Target, glycine cleavage system H protein from Leptospira biflexa serovar Patoc (residues unprefixed): MADTQAKDGYYYTEKHEWVKVEGDVALIGITDFAQNALGDIVFIDLPKPGKQIKAKDSLGTIESVKAAEDLYSPISGEVVETNATLGSNPQAVNAEPFDTWMVKLKNIQTSELGGLLTAAQYKEYVSKLD

Starting antibody Fv (heavy chain H: and light chain L:, each numbered sequentially): VH: QVQLVQSGAEVKKPGSSVKVSCKASGGTFSGPRISWVRQAPGQGLEYLGYINLNTDSARYNQKFKGRVTITADKSTSTAYMELSSLRSEDTAVYYCARHTMGLFTEIPEMYWGQGTMVTVSS VL: DVVMTQSPLSLPVTLGQPASISCRSSQSLLFNNGNTLLYWFQQRPGQSPRRLIYKVSNRDSGVPDRFSGSGSGTDFTLKISRVEAEDVGVYYCMQGIGGPMTFGQGTKLEIK

Computed backbone of the complex, before any changes:
Amino acid sequence: MADTQAKDGYYYTEKHEWVKVEGDVALIGITDFAQNALGDIVFIDLPKPGKQIKAKDSLGTIESVKAAEDLYSPISGEVVETNATLGSNPQAVNAEPFDTWMVKLKNIQTSELGGLLTAAQYKEYVSKLD
Amino acid sequence: QVQLVQSGAEVKKPGSSVKVSCKASGGTFSGPRISWVRQAPGQGLEYLGYINLNTDSARYNQKFKGRVTITADKSTSTAYMELSSLRSEDTAVYYCARHTMGLFTEIPEMYWGQGTMVTVSS
Amino acid sequence: DVVMTQSPLSLPVTLGQPASISCRSSQSLLFNNGNTLLYWFQQRPGQSPRRLIYKVSNRDSGVPDRFSGSGSGTDFTLKISRVEAEDVGVYYCMQGIGGPMTFGQGTKLEIK
């Protein structure tokens, strides 16, 4: 039985996005569960810096050899930066999903974190999907 | 609930271009994707490509390399498909479809426009 | 690209009798999360396609229970337990989650 991976201090959506708050910015990526379900990631489409994002908006698309899926923002904010290494090395998400952020947001509303899952709640949620 | 309304039928000459619009109205739609599919008379469904409305990135079926351009105007909730260098075999009904992916979504959304007939004739 | 192959391509059926349509994909549509992303569409004459079945076996809202889907991996079946006159049309299987949407050739259902 595979262990469900989750990082304490991160927050999670039921669509397998994570958010990590560092100072006044938030980093967003996908979980180990999501990268494993997608398979080998070959292309990642992300919004341009300066774009205003609302919670639950699409941030972009992740494509693997077998699937494509939409990435949704866990929280509202303005895109400061996208992870430039993912243009040439999208499989970094497969290798290190919790260390490979995709989008960085500023002007976040930390009150929105209350609507998200903690690591413990996310592990419980994933355990019921089987 | 969500309706997709496409622009009207068009008659075009070979070598010209056509631009079909697809406007979303009514209700909310959580997914940003608009796909385009066509159907020649008496034939099956053929995929052209899609656009992500939030990133404005479009991806295309390689069969149509260089002839299809898909764009969107999020402020009007309208997507556009332009097909250039028209040939008689491009005569078809062109559909837009607004949908979510289904890998992590329990019940994916899927809505079709009414179709736009494009006739290419001399 | 994933190739979707339907059989039969033409399906004349007697009103009230069952009908069965087969669909094969060139590669497995099963994902590591247990989802199998195979869809069935109905297109009545002169109309846009309508989704009947999502994820192999789940009926869309408003689809009569005489329609059922089954299968796994690469082999899938749409069944109509008792064909009614309103069921005339073309039926398509589809996968469309990685790169281009791909459809089967379609199965034209007609009443004998």

All structures and effects on binding described here came from computational prediction, not from laboratory measurement.

## Trial 1: L:I97L and L:G98Q

Let's start with L:I97L and L:G98Q in CDR-L3, which together were predicted to hurt binding. The leucine kept isoleucine's contact with A67 and added a backbone hydrogen bond with A68, while the glutamine bonded to the backbone of V65 and K66. However, CDR-L1 lost packing against K66 and F33, which may have outweighed those gains. The starting design remained the incumbent, the best design so far.

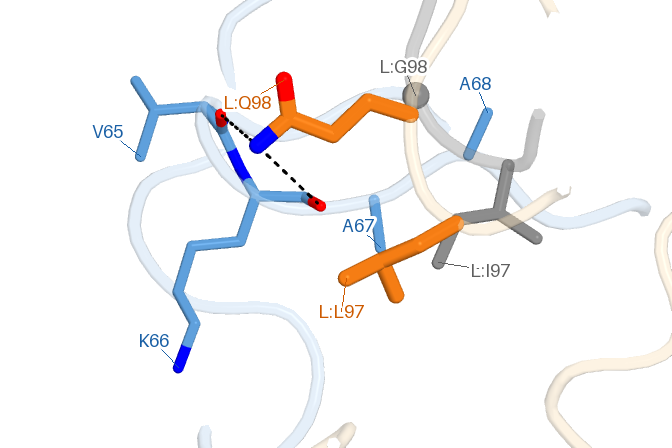
L:I97L and L:G98Q beside V65 through A68, with old side chains gray, new ones orange and target residues blue. The close-ups each come from a single predicted structure, whose polar contacts are dashed; the discussion ignores those that don't recur across predictions.

## Trial 2: H:T100S

The change was H:T100S in CDR-H3, and the predicted verdict was neutral for binding. Threonine had only grazed Y72, whereas serine hydrogen-bonded to D70 and Y72. Lost light-chain contacts with N36 and A37 possibly offset this, and the mutation was not kept.

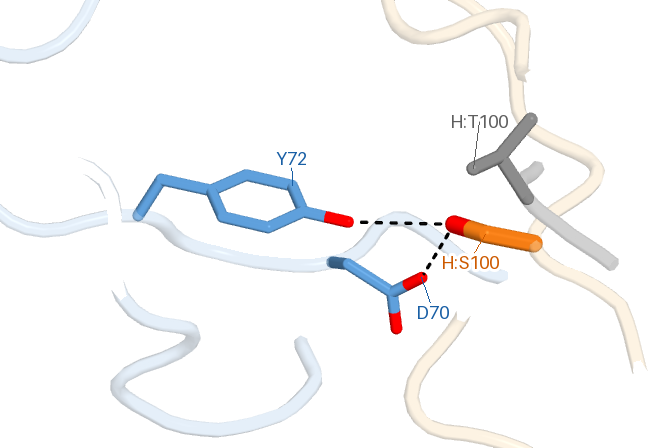
H:T100S with D70 and Y72.

## Trial 3: L:N33P

The modelled interface after L:N33P was plausibly less stable. This CDR-L1 asparagine had rested against the helical residues F33 and A37, but proline merely brushed L129. Proline restricts the backbone and may have reshaped the loop. The incumbent stood.

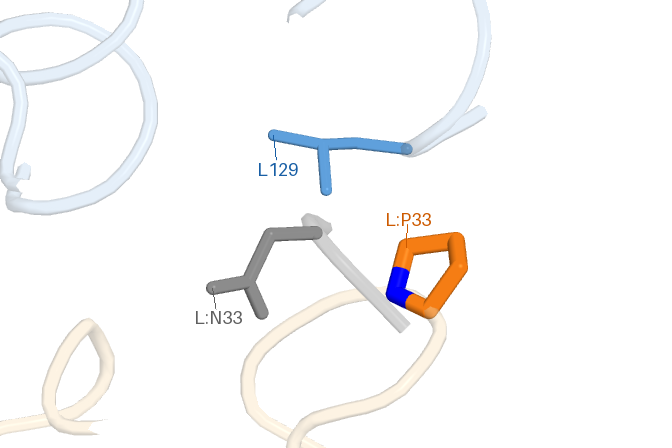
L:N33P near L129, with the old binder laid onto the new pose.

## Trial 4: H:N54S

Consider H:N54S in CDR-H2, which was predicted to help binding. Serine preserved the hydrogen bonds to K51 and the S58 backbone, and also settled against S58. Its shorter polar side chain probably allowed a closer fit. This design became the incumbent.

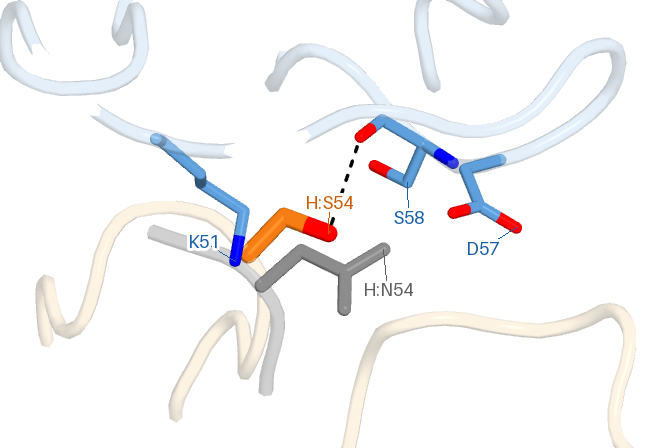
H:N54S with K51, D57 and S58.

## Trial 5: H:R59I

For H:R59I in CDR-H2, the computed verdict was destabilizing. Arginine had both leaned on F43 and formed a salt bridge with E63. Isoleucine retained only the F43 contact, suggesting that the charge pairing mattered. Arginine stayed.

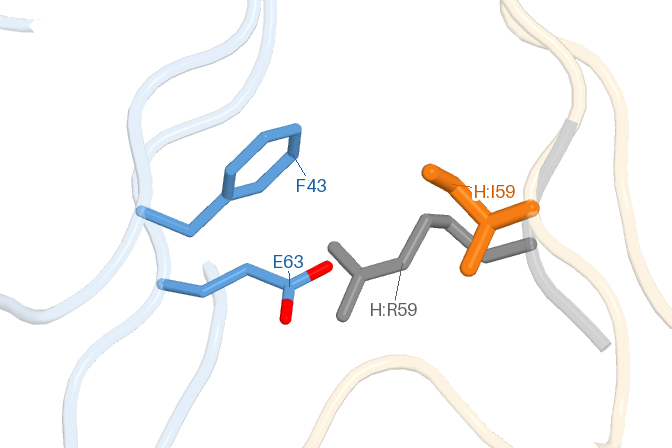
H:R59I with F43 and E63.

## Trial 6: H:T55S and H:T100R

After H:T55S and H:T100R, the predicted interface looked less stable. In CDR-H2, serine kept the hydrogen bond to D45 but, lacking threonine's methyl group, lost the packing against D45 and L46. The arginine only skimmed Y72 and found no salt bridge. Either could have been responsible, and both were dropped.

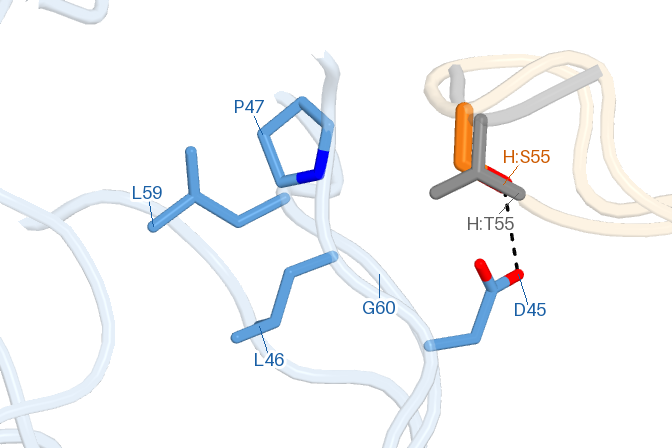
H:T55S with D45, L46 and P47.

## Trial 7: H:T105W and L:G98L

Next came H:T105W in CDR-H3 and L:G98L, a pair expected to hurt binding. Both positions had hardly engaged the target. Now tryptophan lay against K15 and Y72, and leucine against K66, but packing elsewhere on E69, L38 and F33 was lost. The added bulk may have displaced neighbouring residues. The incumbent was unchanged.

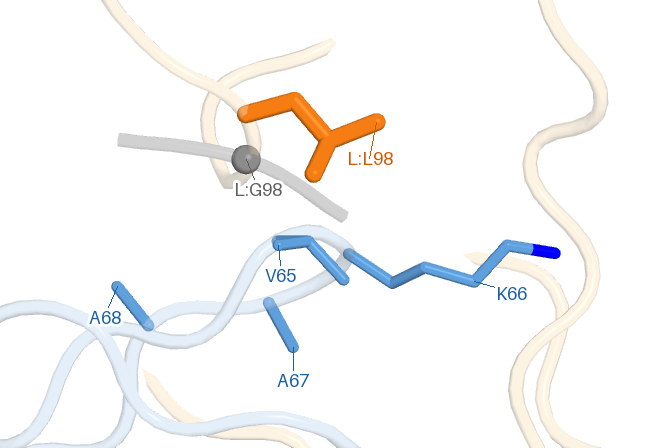
L:G98L beside V65 through A68.

## Trial 8: H:S57H and H:L103K

The changes were H:S57H in CDR-H2 and H:L103K in CDR-H3, and the predicted verdict was strongly destabilizing. Histidine maintained the hydrogen bond to D45. The lysine gave up leucine's hydrophobic contact with L38 and reached K15 and E17, forming a salt bridge with the latter. Meanwhile H:R33 traded its D70 salt bridge for one with E63, and H:F104 left A34. This rearrangement plausibly cost more than the new pairings returned, and neither mutation was kept.

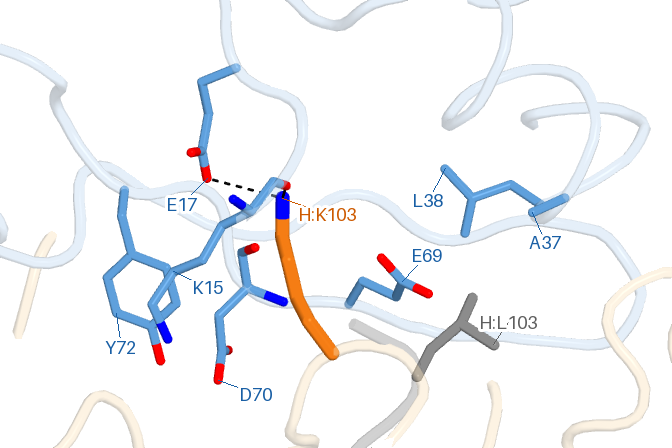
H:L103K with K15, E17, L38, E69 and D70.

## Trial 9: H:P32Y and H:S54V

With H:P32Y in CDR-H1 and H:S54V, the modelled interface was about as stable as before. Tyrosine covered S58 and Y72 as proline had, but not D70. Valine stayed against S58 without serine's hydrogen bonds, and the salt bridge from H:R33 to D70 disappeared. New contacts elsewhere with D70, K66 and N36 may have compensated. The incumbent held.

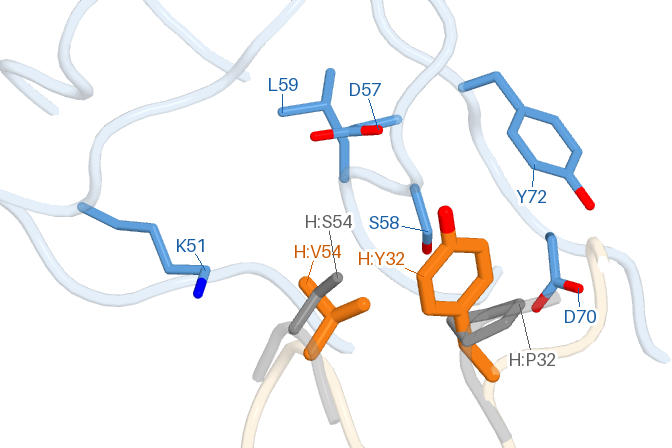
H:P32Y and H:S54V with K51, S58, D70 and Y72.

## Trial 10: H:S57N and L:F31Y

Take H:S57N and L:F31Y, which left predicted binding essentially unchanged. Asparagine still bonded to D45 and now also packed against it. In CDR-L1, tyrosine preserved the ring's contacts with K66 and A67 and added a hydrogen bond to the K66 backbone. These conservative swaps seemed to do much the same job as the originals and were not adopted.

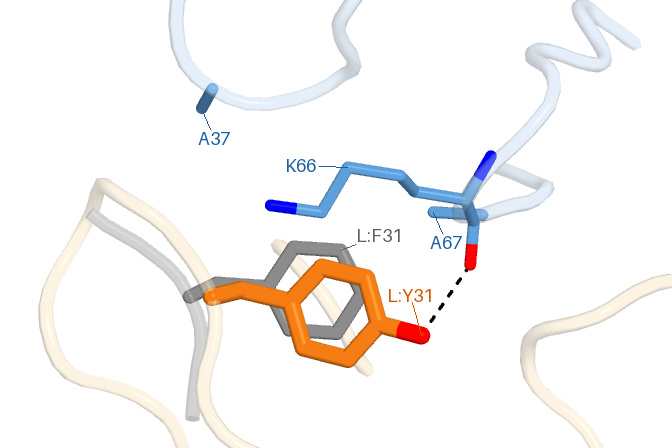
L:F31Y with A37, K66 and A67.

## Trial 11: H:T55W and H:M101K

For H:T55W with H:M101K, the computed verdict was weaker binding. Tryptophan spread across D45 to P47 and S58 to G60, hydrogen-bonding to S58 instead of D45. In CDR-H3, lysine kept methionine's contacts with A68 and E69 and added D70. Yet H:Y50 and H:N52 lost their bonds to E63 and T61, perhaps because the large ring disturbed CDR-H2. The pair was discarded.

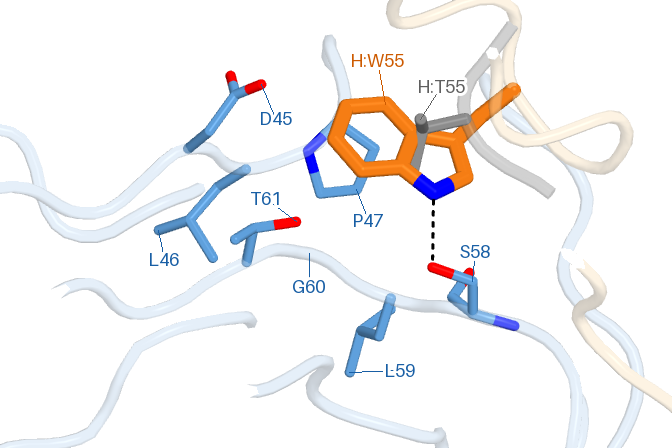
H:T55W with D45, L46, P47 and S58, the old binder superimposed on the new pose.

## Trial 12: H:S57Y and H:R59H

The predicted interface after H:S57Y and H:R59H was slightly less stable. Tyrosine exchanged serine's D45 hydrogen bond for packing against F43 and D45, while histidine made no lasting contact with the target. The tyrosine may have partly replaced arginine at F43, but it could not replace the E63 salt bridge. The incumbent remained.

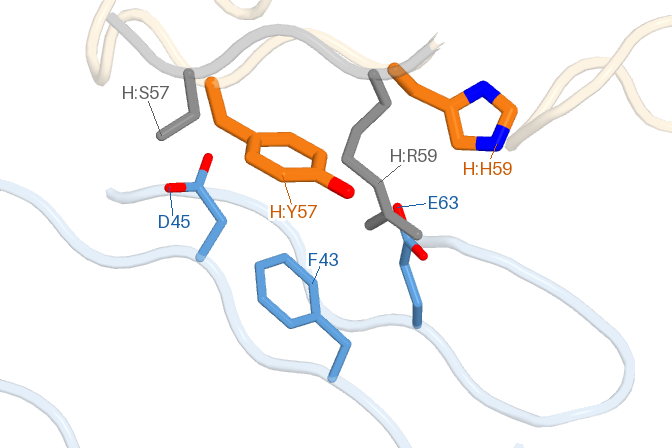
H:S57Y and H:R59H with F43, D45 and E63.

## Trial 13: H:T100S and L:G98Q

Let's turn to H:T100S with L:G98Q, a combination predicted to hurt binding greatly. Serine, like threonine, scarcely reached D70 and Y72, while glutamine added a bond to the V65 backbone that glycine had lacked. Elsewhere, contacts with E63, E69 and L38 gave way to others with D70 and A67. These shifts did not explain so large a drop. Neither mutation was carried forward from this trial.

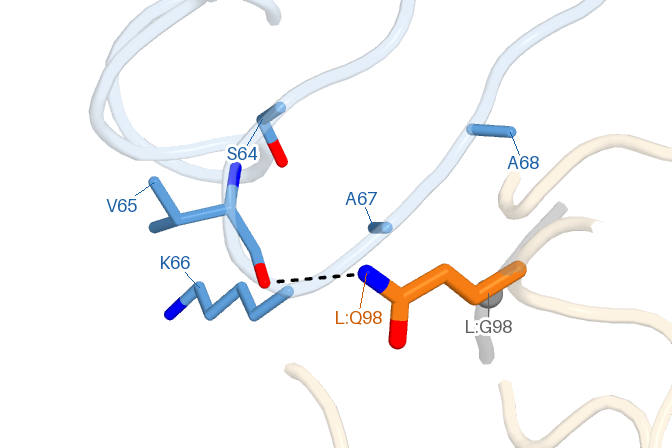
L:G98Q beside S64 through A68.

## Trial 14: H:S54N and L:N32S

The changes were H:S54N and, in CDR-L1, L:N32S, and the modelled verdict was destabilizing. The restored asparagine lacked serine's bond to the S58 backbone, and nearby H:N52 and H:T55 lost theirs to T61 and D45. L:S32 extended its hydrogen bonding from N36 to A37. The result agreed with trial 4's preference for H:S54, although the paired mutation left the cause uncertain. The incumbent stood.

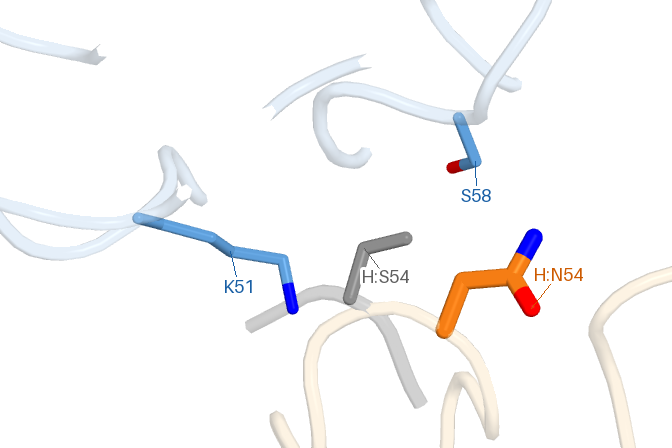
H:S54N with K51 and S58.

## Trial 15: H:N52H and L:G98Q

After H:N52H and L:G98Q, the computed interface was plausibly more stable. In CDR-H2, histidine retained asparagine's hydrogen bond to T61, bonded to S58 and lay against G60, as a flat polar ring can. The glutamine, much like glycine, only brushed the target around K66. H:M101 gained backbone bonds with D70, while CDR-H3 lost its L38 packing. The contacts pointed toward histidine, but no variant isolated it. Both mutations entered the incumbent.

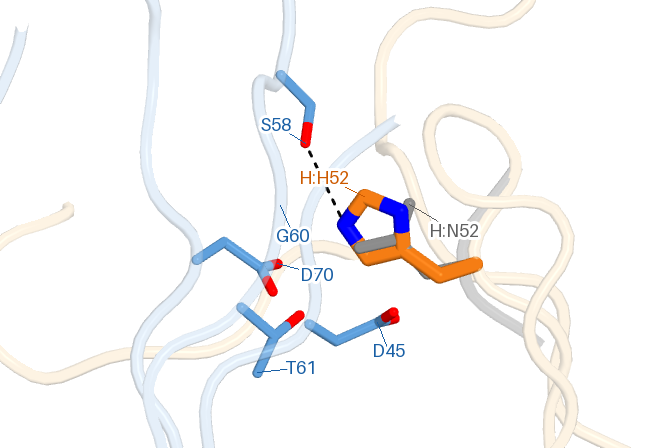
H:N52H with S58, G60 and T61.

## Trial 16: H:T105E

Now consider H:T105E, which was predicted to hurt binding. Threonine had sat at the margin of the interface, whereas glutamate formed a salt bridge with K15 and a hydrogen bond to Y72. Its neighbour H:F104, however, came away from K15 and A34. Charged groups pay to shed water, so the new bridge may not have covered that loss. Threonine stayed.

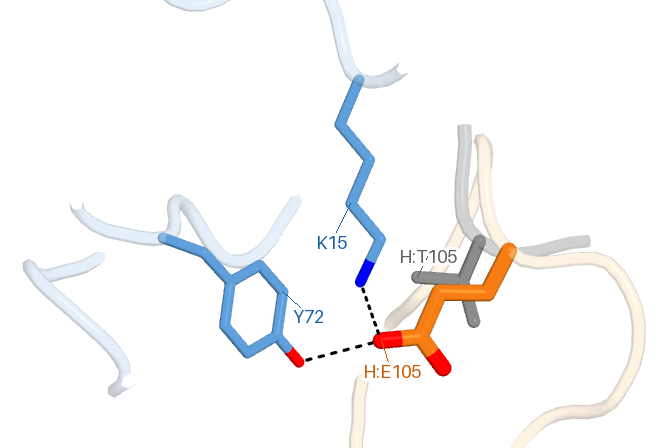
H:T105E with K15 and Y72.

## Trial 17: H:G102A and L:N32L

For H:G102A in CDR-H3 with L:N32L, the predicted verdict was slightly stabilizing. Alanine, like glycine, hardly met the target. Leucine gave up asparagine's hydrogen bonds to N36 and K66 and nestled against F33 and A37, a nonpolar patch that plausibly suited it. H:T100 also gained bonds to D70 and Y72. The mutations' effects could not be separated, and both were kept.

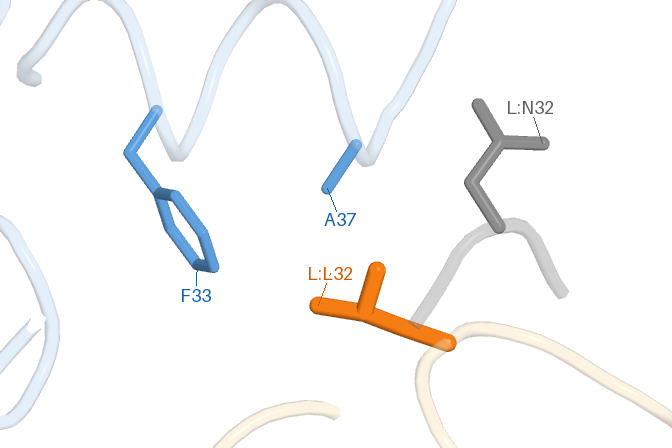
L:N32L with F33 and A37, the old binder overlaid on the new pose.

## What the predictions favored

The best design carried H:N52H, H:N54S, H:G102A, L:N32L and L:G98Q. It was predicted to bind far better than the start, with a confidently modelled interface.

Its sequence was: VH: QVQLVQSGAEVKKPGSSVKVSCKASGGTFSGPRISWVRQAPGQGLEYLGYIHLSTDSARYNQKFKGRVTITADKSTSTAYMELSSLRSEDTAVYYCARHTMALFTEIPEMYWGQGTMVTVSS VL: DVVMTQSPLSLPVTLGQPASISCRSSQSLLFLNGNTLLYWFQQRPGQSPRRLIYKVSNRDSGVPDRFSGSGSGTDFTLKISRVEAEDVGVYYCMQGIQGPMTFGQGTKLEIK

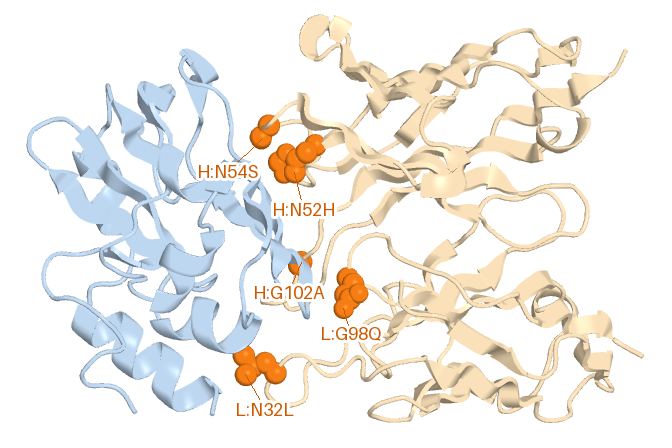
The final complex, with the target pale blue, the binder pale orange and side chains that differ from the start as orange spheres.

The predictions favored a CDR-H2 with compact polar side chains: histidine at H:52 against S58, G60 and T61, serine at H:54 against S58, and threonine at H:55 with a small hydrogen-bonding residue at H:57 facing D45. They also favored arginine at H:59, spanning F43 and E63.

Elsewhere, the favored design paired H:R33 and H:T100 with D70. Hydrophobic H:M101, H:L103 and L:I97 lined the strand from A67 to E69, while aromatic H:F104 and L:F31, with leucine at L:32, covered the helical patch around A37. Glutamine at L:98 reached the V65 and K66 backbone, but fared differently with different partner mutations.

The predictions argued against replacing H:R59, and against proline at L:33 or glutamate at H:105. Less certainly, because they were tried only in pairs, tryptophan at H:55 or H:105 and lysine at H:101 or H:103 were also best avoided.